User: What surface does this minibinder cover on its target, a polynucleotide kinase PNKP phosphatase domain-containing protein?

Target: MTEDSGSRTRNSRASRTANSRPLAVFDLDGTLADTGHRQRFLERKPRDWDAFFAAAPQDPPLARGVELALESAGECEVVYLTGRPERCRADTVDWLAGQGLPEGRIWMRRNNDRRPARRTKLETLQEIARKRTVRMLVDDDELVCAEAERAGFTVVRVTWANTPEALKDAQEREGRT

Starting binder: SVMLRPLMRALFRAVASGELSDDEIIEILRALIREVREEDDEEARELVEILETILKSAERRARRRRRRR

The two are predicted to dock like this:
Amino acid sequence: MTEDSGSRTRNSRASRTANSRPLAVFDLDGTLADTGHRQRFLERKPRDWDAFFAAAPQDPPLARGVELALESAGECEVVYLTGRPERCRADTVDWLAGQGLPEGRIWMRRNNDRRPARRTKLETLQEIARKRTVRMLVDDDELVCAEAERAGFTVVRVTWANTPEALKDAQEREGRT
Amino acid sequence: SVMLRPLMRALFRAVASGELSDDEIIEILRALIREVREEDDEEARELVEILETILKSAERRARRRRRRR
Repeated sequence: MTEDSGSRTRNSRASRTANSRPLAVFDLDGTLADTGHRQRFLERKPRDWDAFFAAAPQDPPLARGVELALESAGECEVVYLTGRPERCRADTVDWLAGQGLPEGRIWMRRNNDRRPARRTKLETLQEIARKRTVRMLVDDDELVCAEAERAGFTVVRVTWANTPEALKDAQEREGRT
Repeated sequence: SVMLRPLMRALFRAVASGELSDDEIIEILRALIREVREEDDEEARELVEILETILKSAERRARRRRRRR
């Protein structure tokens, strides 16, 4: 359905409630949240995933990312798409509120889903796009961004976090974040 | 860099607004990338990477629209 106001299409305001503002979809780790202080838990063998996620409430914000999310809220509904597992949801909600980030829906990795982040995030992004206009994805992960761009999404790849190599490997090989 | 933070915000606002067609986005981004590259520092290189990702997305969308028509 087009938003053309010509005679061919008639807009119903009641039926267009689901066509709210477009979405600006933001990643968390490496985009809004600095994970550097918890990297040590992924340098262990085996990796200590429980400790890694338990430390997430202590993440410093990435100021540039927070600023862009707040700027986007003027034009878009800000929502979040993260590789953090569902069990982190309560902590993540609290963290977002504590940073003054916009309240918005959060899509997270299913607790048992071990696919690479590039696959799980694209799948979710496409599902979101069936219902809402996705104006842009903001993410620091090169593979996630490449897959989304190839699928036709507008992507803003950010590089202001020095994302540790262990986290990048985990996103691709272990499917834990 | 002196102008990179305000430039980044202005770009983000423009993309978030949805008021620019893909062709307009492509034109603006090509000009911006050329200018930002003249700064030749780490922040400028970082911004160019971001700008090029947005540009590639706009170029692919524009090609897809033309092929479907």

Expert: It covers a hydrophobic patch around target L68, M136 and V156, bordered by charged side chains and exposed backbone. Binder helix 1 sets F12 on the patch and arginines against target E67 and E71, while helix 3 follows the target strand from V155 to R157. All structures and binding effects here are computed, not measured.

User: What does S57N do in the first round?

Expert: S57N is predicted to diminish binding. Binder S57, in helix 3, hydrogen-bonds to the backbone of target F153. Asparagine may be too large there, but the variant cannot be placed reliably. The starting design remains the parent sequence, the one each substitution builds on.

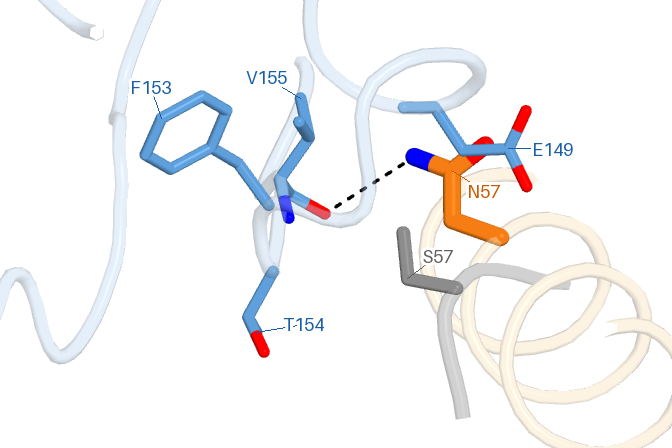
S57N near target E149, F153, T154 and V155, with the old side chain gray, the new one orange and target residues blue. Each close-up shows one of several predicted models, with close polar atoms joined by dashes; the discussion ignores those that don't recur across predictions.

User: And R13S, in helix 1?

Expert: R13S is a poorer predicted binder. Binder R13 rests against target E71, and serine probably lacks the reach and charge to suit that acidic edge, though its pose is uncertain.

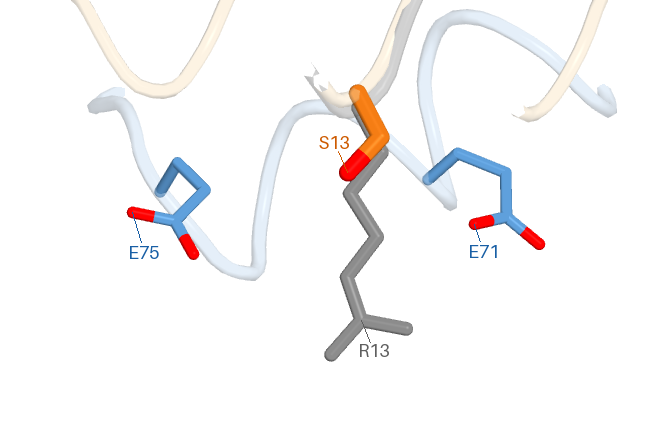
R13S beside target E71 and E75.

User: How does A16Y fare?

Expert: A16Y is predicted to bind far more weakly. Binder A16, in helix 1, sits against target E75 and hydrogen-bonds through its backbone to target R135. No dependable pose emerges for tyrosine, whose ring plausibly crowds this close approach.

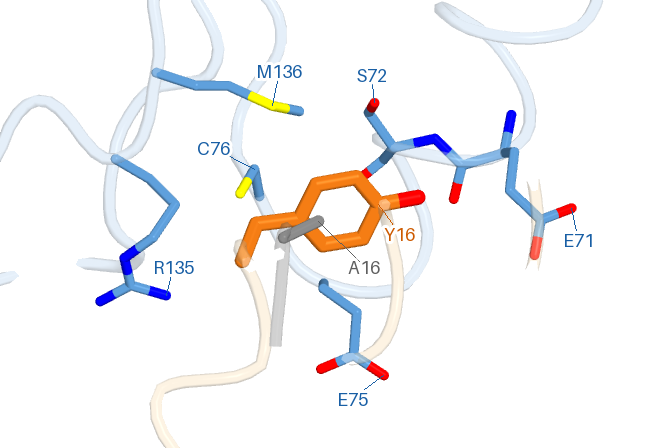
A16Y overlaid on the earlier pose, among target E71, S72, E75, C76, R135 and M136.

User: What about G18A?

Expert: G18A scores far below the parent sequence. Binder G18, in the loop after helix 1, only grazes target R135, and the variant's placement is unresolved, so contacts explain little. The loop may need a backbone shape that glycine adopts easily.

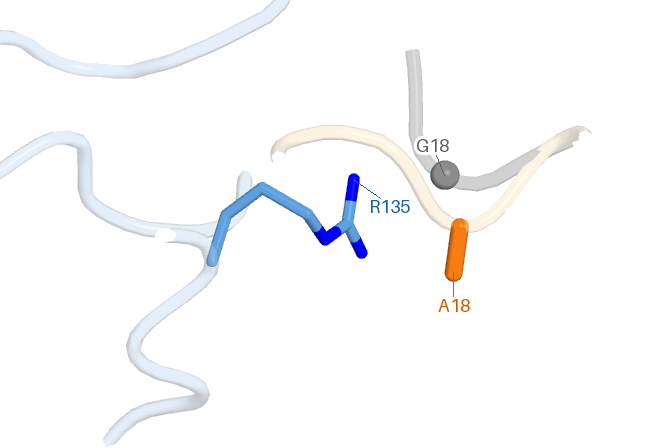
G18A overlaid on the earlier pose, near target R135.

User: What happens with R13K?

Expert: R13K leaves predicted binding about the same and is not kept. Lysine only brushes target E71 and E75, but binder R9 gains a salt bridge to target E71, and binder S57 a hydrogen bond to the target V155 backbone. Together with R13S, this suggests that a long, positive side chain is what matters here.

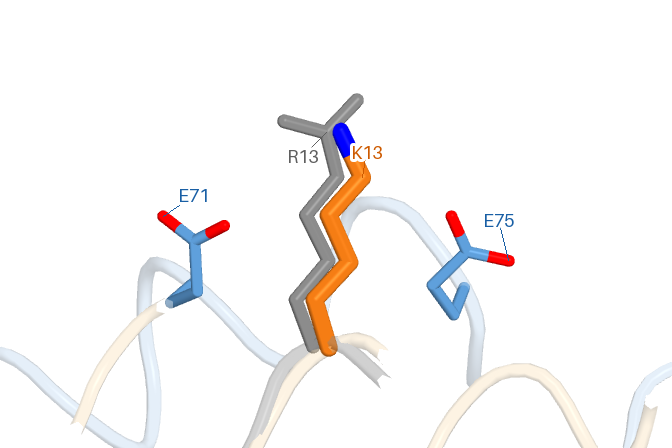
R13K beside target E71 and E75.

User: And R60H, in helix 3?

Expert: R60H scores roughly level with the parent sequence, which stands. Histidine stays against target E149 but loses arginine's salt bridge to it. New hydrogen bonds may compensate, from binder H60 and S57 to the backbones of target R150 and V155, respectively.

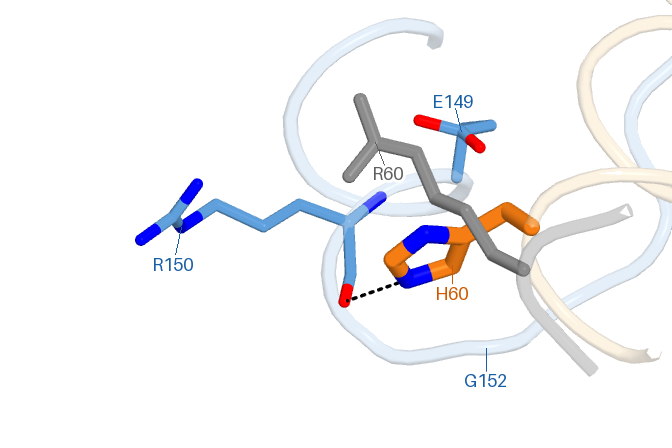
R60H with target E149, R150 and G152.

User: What does V15N do?

Expert: V15N is expected to reduce affinity sharply. Binder V15, in helix 1, lightly contacts target R135, M136 and T154. The variant has no trustworthy pose, but polar asparagine could disturb hydrophobic packing or destabilize the helix.

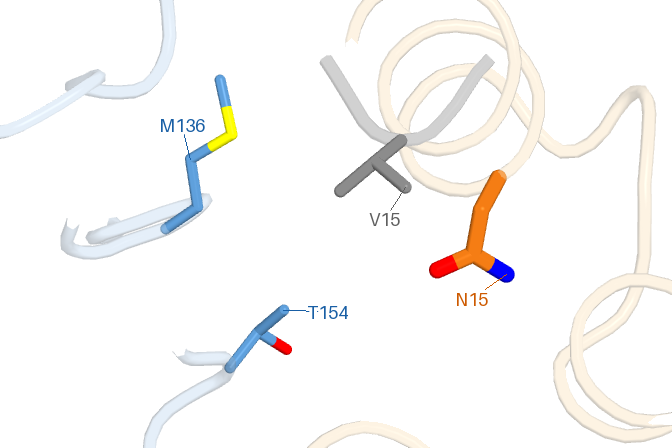
V15N overlaid on the earlier pose, near target M136 and T154.

User: How about I50M?

Expert: I50M is predicted to bind more tightly and becomes the parent sequence. This helix 3 position shifts its packing from target V158 to V156, perhaps because flexible, unbranched methionine reaches further into the patch. Salt bridges also form from binder R9 to target E71 and from binder E49 to target R157, and E49 settles against target T159.

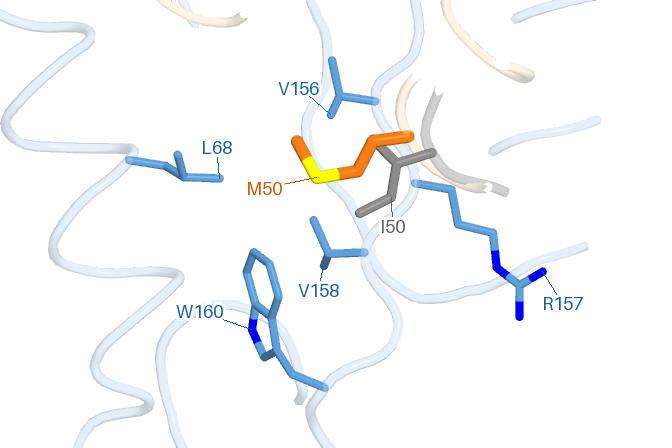
I50M among target L68, V156, R157, V158 and W160.

User: What comes of T53S/R61N?

Expert: T53S/R61N is predicted to boost binding greatly, and both helix 3 substitutions join the parent sequence. Binder S53 keeps the hydrogen bonds that threonine makes to the backbones of target V155 and R157, and adds packing against target V156. Binder N61 loses arginine's hydrogen bond to target T154, merely skimming it and G152. The binder's own R64 also loses its bond to the target R150 backbone. Smaller side chains may let the helix seat better, but neither substitution can be credited alone.

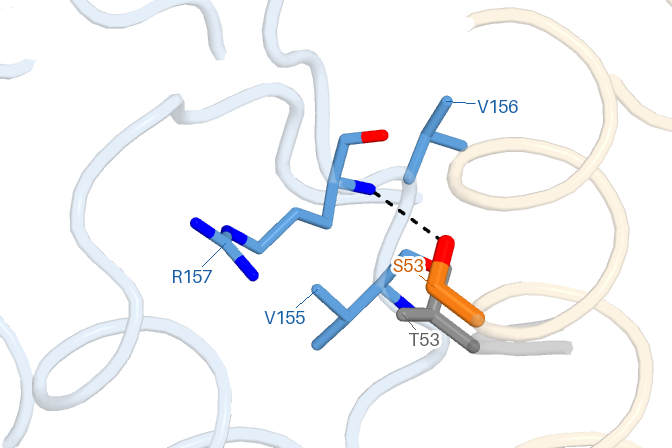
T53S against target V155, V156 and R157.

User: What does A16G do on this background?

Expert: A16G is a far poorer predicted binder. It removes the methyl group from the residue lying against target E75, and the complex is no longer modelled with confidence. Glycine may both leave a gap and loosen helix 1.

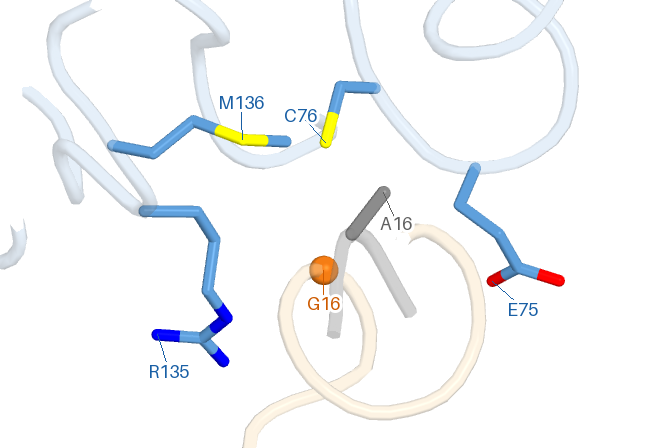
A16G near target E75, C76, R135 and M136.

User: And I54F?

Expert: I54F is predicted to bind much more weakly. Binder I54, in helix 3, lies on target V156 and shares a backbone hydrogen bond with target V155. Phenylalanine contacts target T154 and V156, but that bond disappears. So do binder S53's bond to target V155, binder E49's salt bridge to target R157 and binder E46's packing against target W160. The ring probably wedges the helix away from the strand.

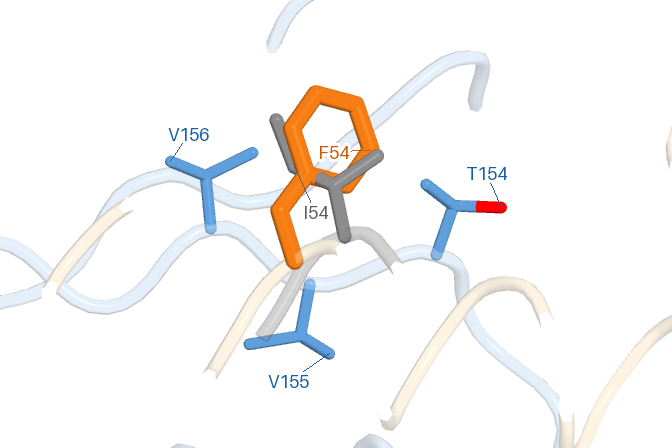
I54F against target T154, V155 and V156.

User: What about F12I?

Expert: F12I is expected to enhance affinity and is carried forward. Isoleucine keeps phenylalanine's contacts with target L68, M136 and V156 and adds target E71. Binder V15 now nestles against target M136, although binder R9 loses its salt bridge to target E71. A more compact hydrophobic residue may let helix 1 fit more snugly.

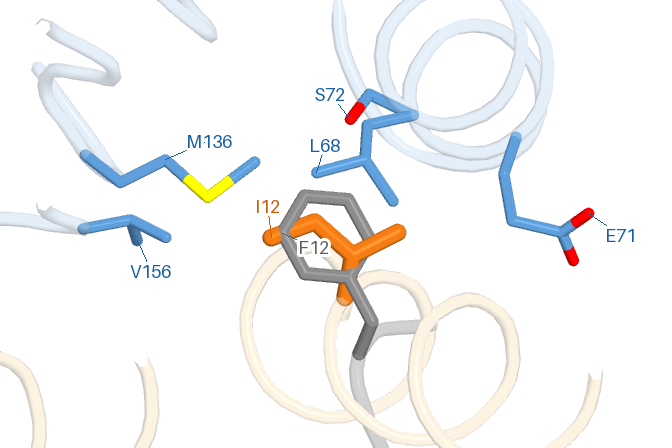
F12I among target L68, E71, S72, M136 and V156.

User: How does the round with G18D/R60M go?

Expert: G18D/R60M scores far below the parent sequence. Binder D18 gains a salt bridge to target R135. Binder M60 still touches target E149, but lacks arginine's salt bridge and hydrogen bond there and its packing against target R150.

Elsewhere, binder R9 trades its salt bridge from target E67 to E71, while binder I12 and R13 lose packing with target V156 and E71, respectively. New links from binder E49 to target T159 and binder K56 to target E149 do not make up the difference. Either substitution could be responsible, though G18A and R60H together cast more suspicion on losing glycine.

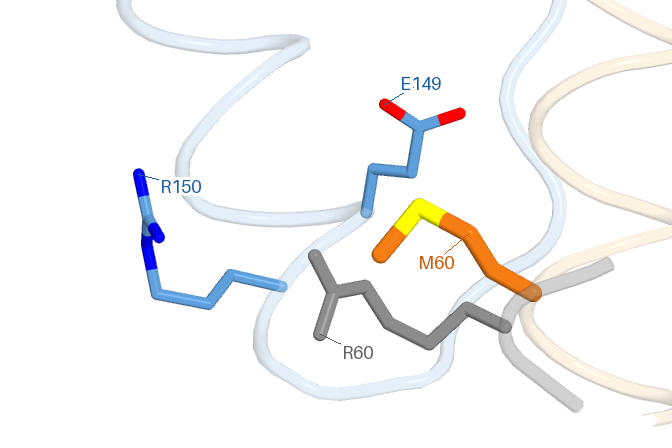
R60M beside target E149 and R150.

User: What does A16G do now that the binder carries I12?

Expert: A16G is again predicted to diminish binding, though less severely. Glycine preserves the backbone hydrogen bond to target R135 but loses the packing against target E75. Given the tyrosine result too, this spot seems sized for a methyl group.

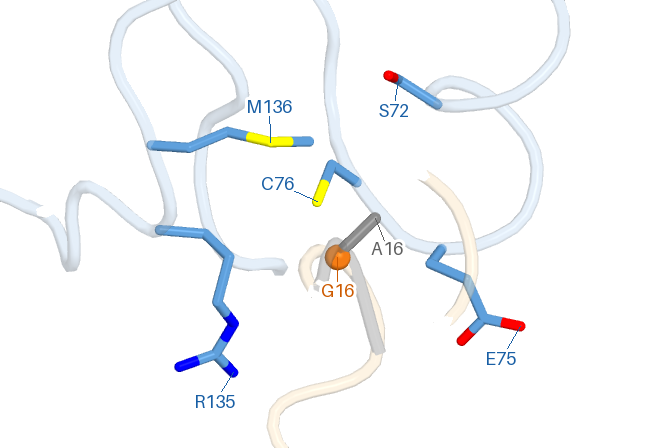
A16G near target S72, E75, C76, R135 and M136.

User: And I26V?

Expert: I26V leaves expected affinity essentially unchanged and is not adopted. Neither residue at this helix 2 position makes lasting contact with the target, which may explain the tolerance. Binder S53 loses its packing against target V156 at no apparent cost.

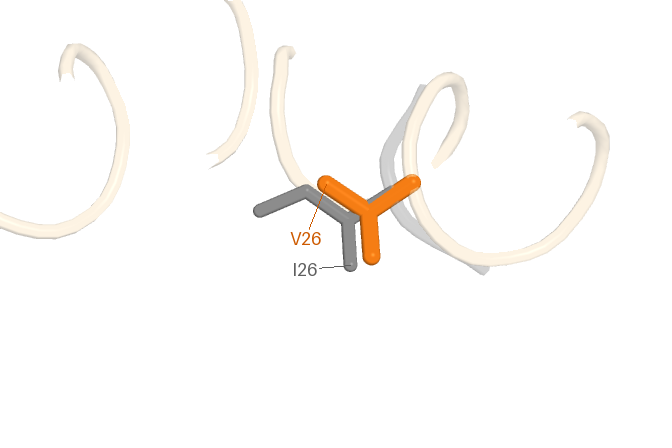
I26V, with no target residue near enough to draw.

User: Which design comes out best overall?

Expert: The one carrying F12I/I50M/T53S/R61N, which is predicted to bind far more tightly than the start and has a confidently modelled interface.

Final binder: SVMLRPLMRALIRAVASGELSDDEIIEILRALIREVREEDDEEARELVEMLESILKSAERNARRRRRRR

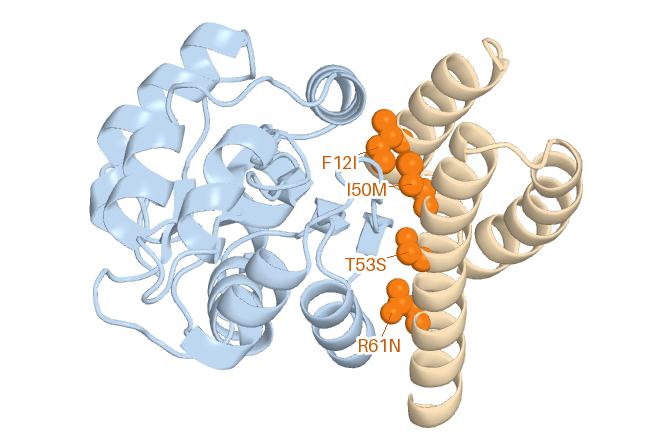
The final complex, with the target pale blue, the binder pale orange and side chains that differ from the start as orange spheres.

User: What does this target want from a binder?

Expert: The predictions favor aliphatic side chains at binder I12, M50 and I54, which together cover target L68, M136, V156, V158 and W160, with binder V15 alongside. Small polar binder residues S53 and S57 hydrogen-bond to the target strand's backbone, with S53 favored in combination with N61.

Around the rim, they favor complementary charges: binder R5, R9 and R13 facing target E67 and E71, and binder E46 and E49 facing target R64 and R157. Binder R60 pairs with target E149, though histidine is tolerated there, as is lysine at 13.

They also favor keeping binder A16 and G18, and avoiding aromatic rings at 12, 16 and 54, asparagine at 15 and 57, and serine at 13.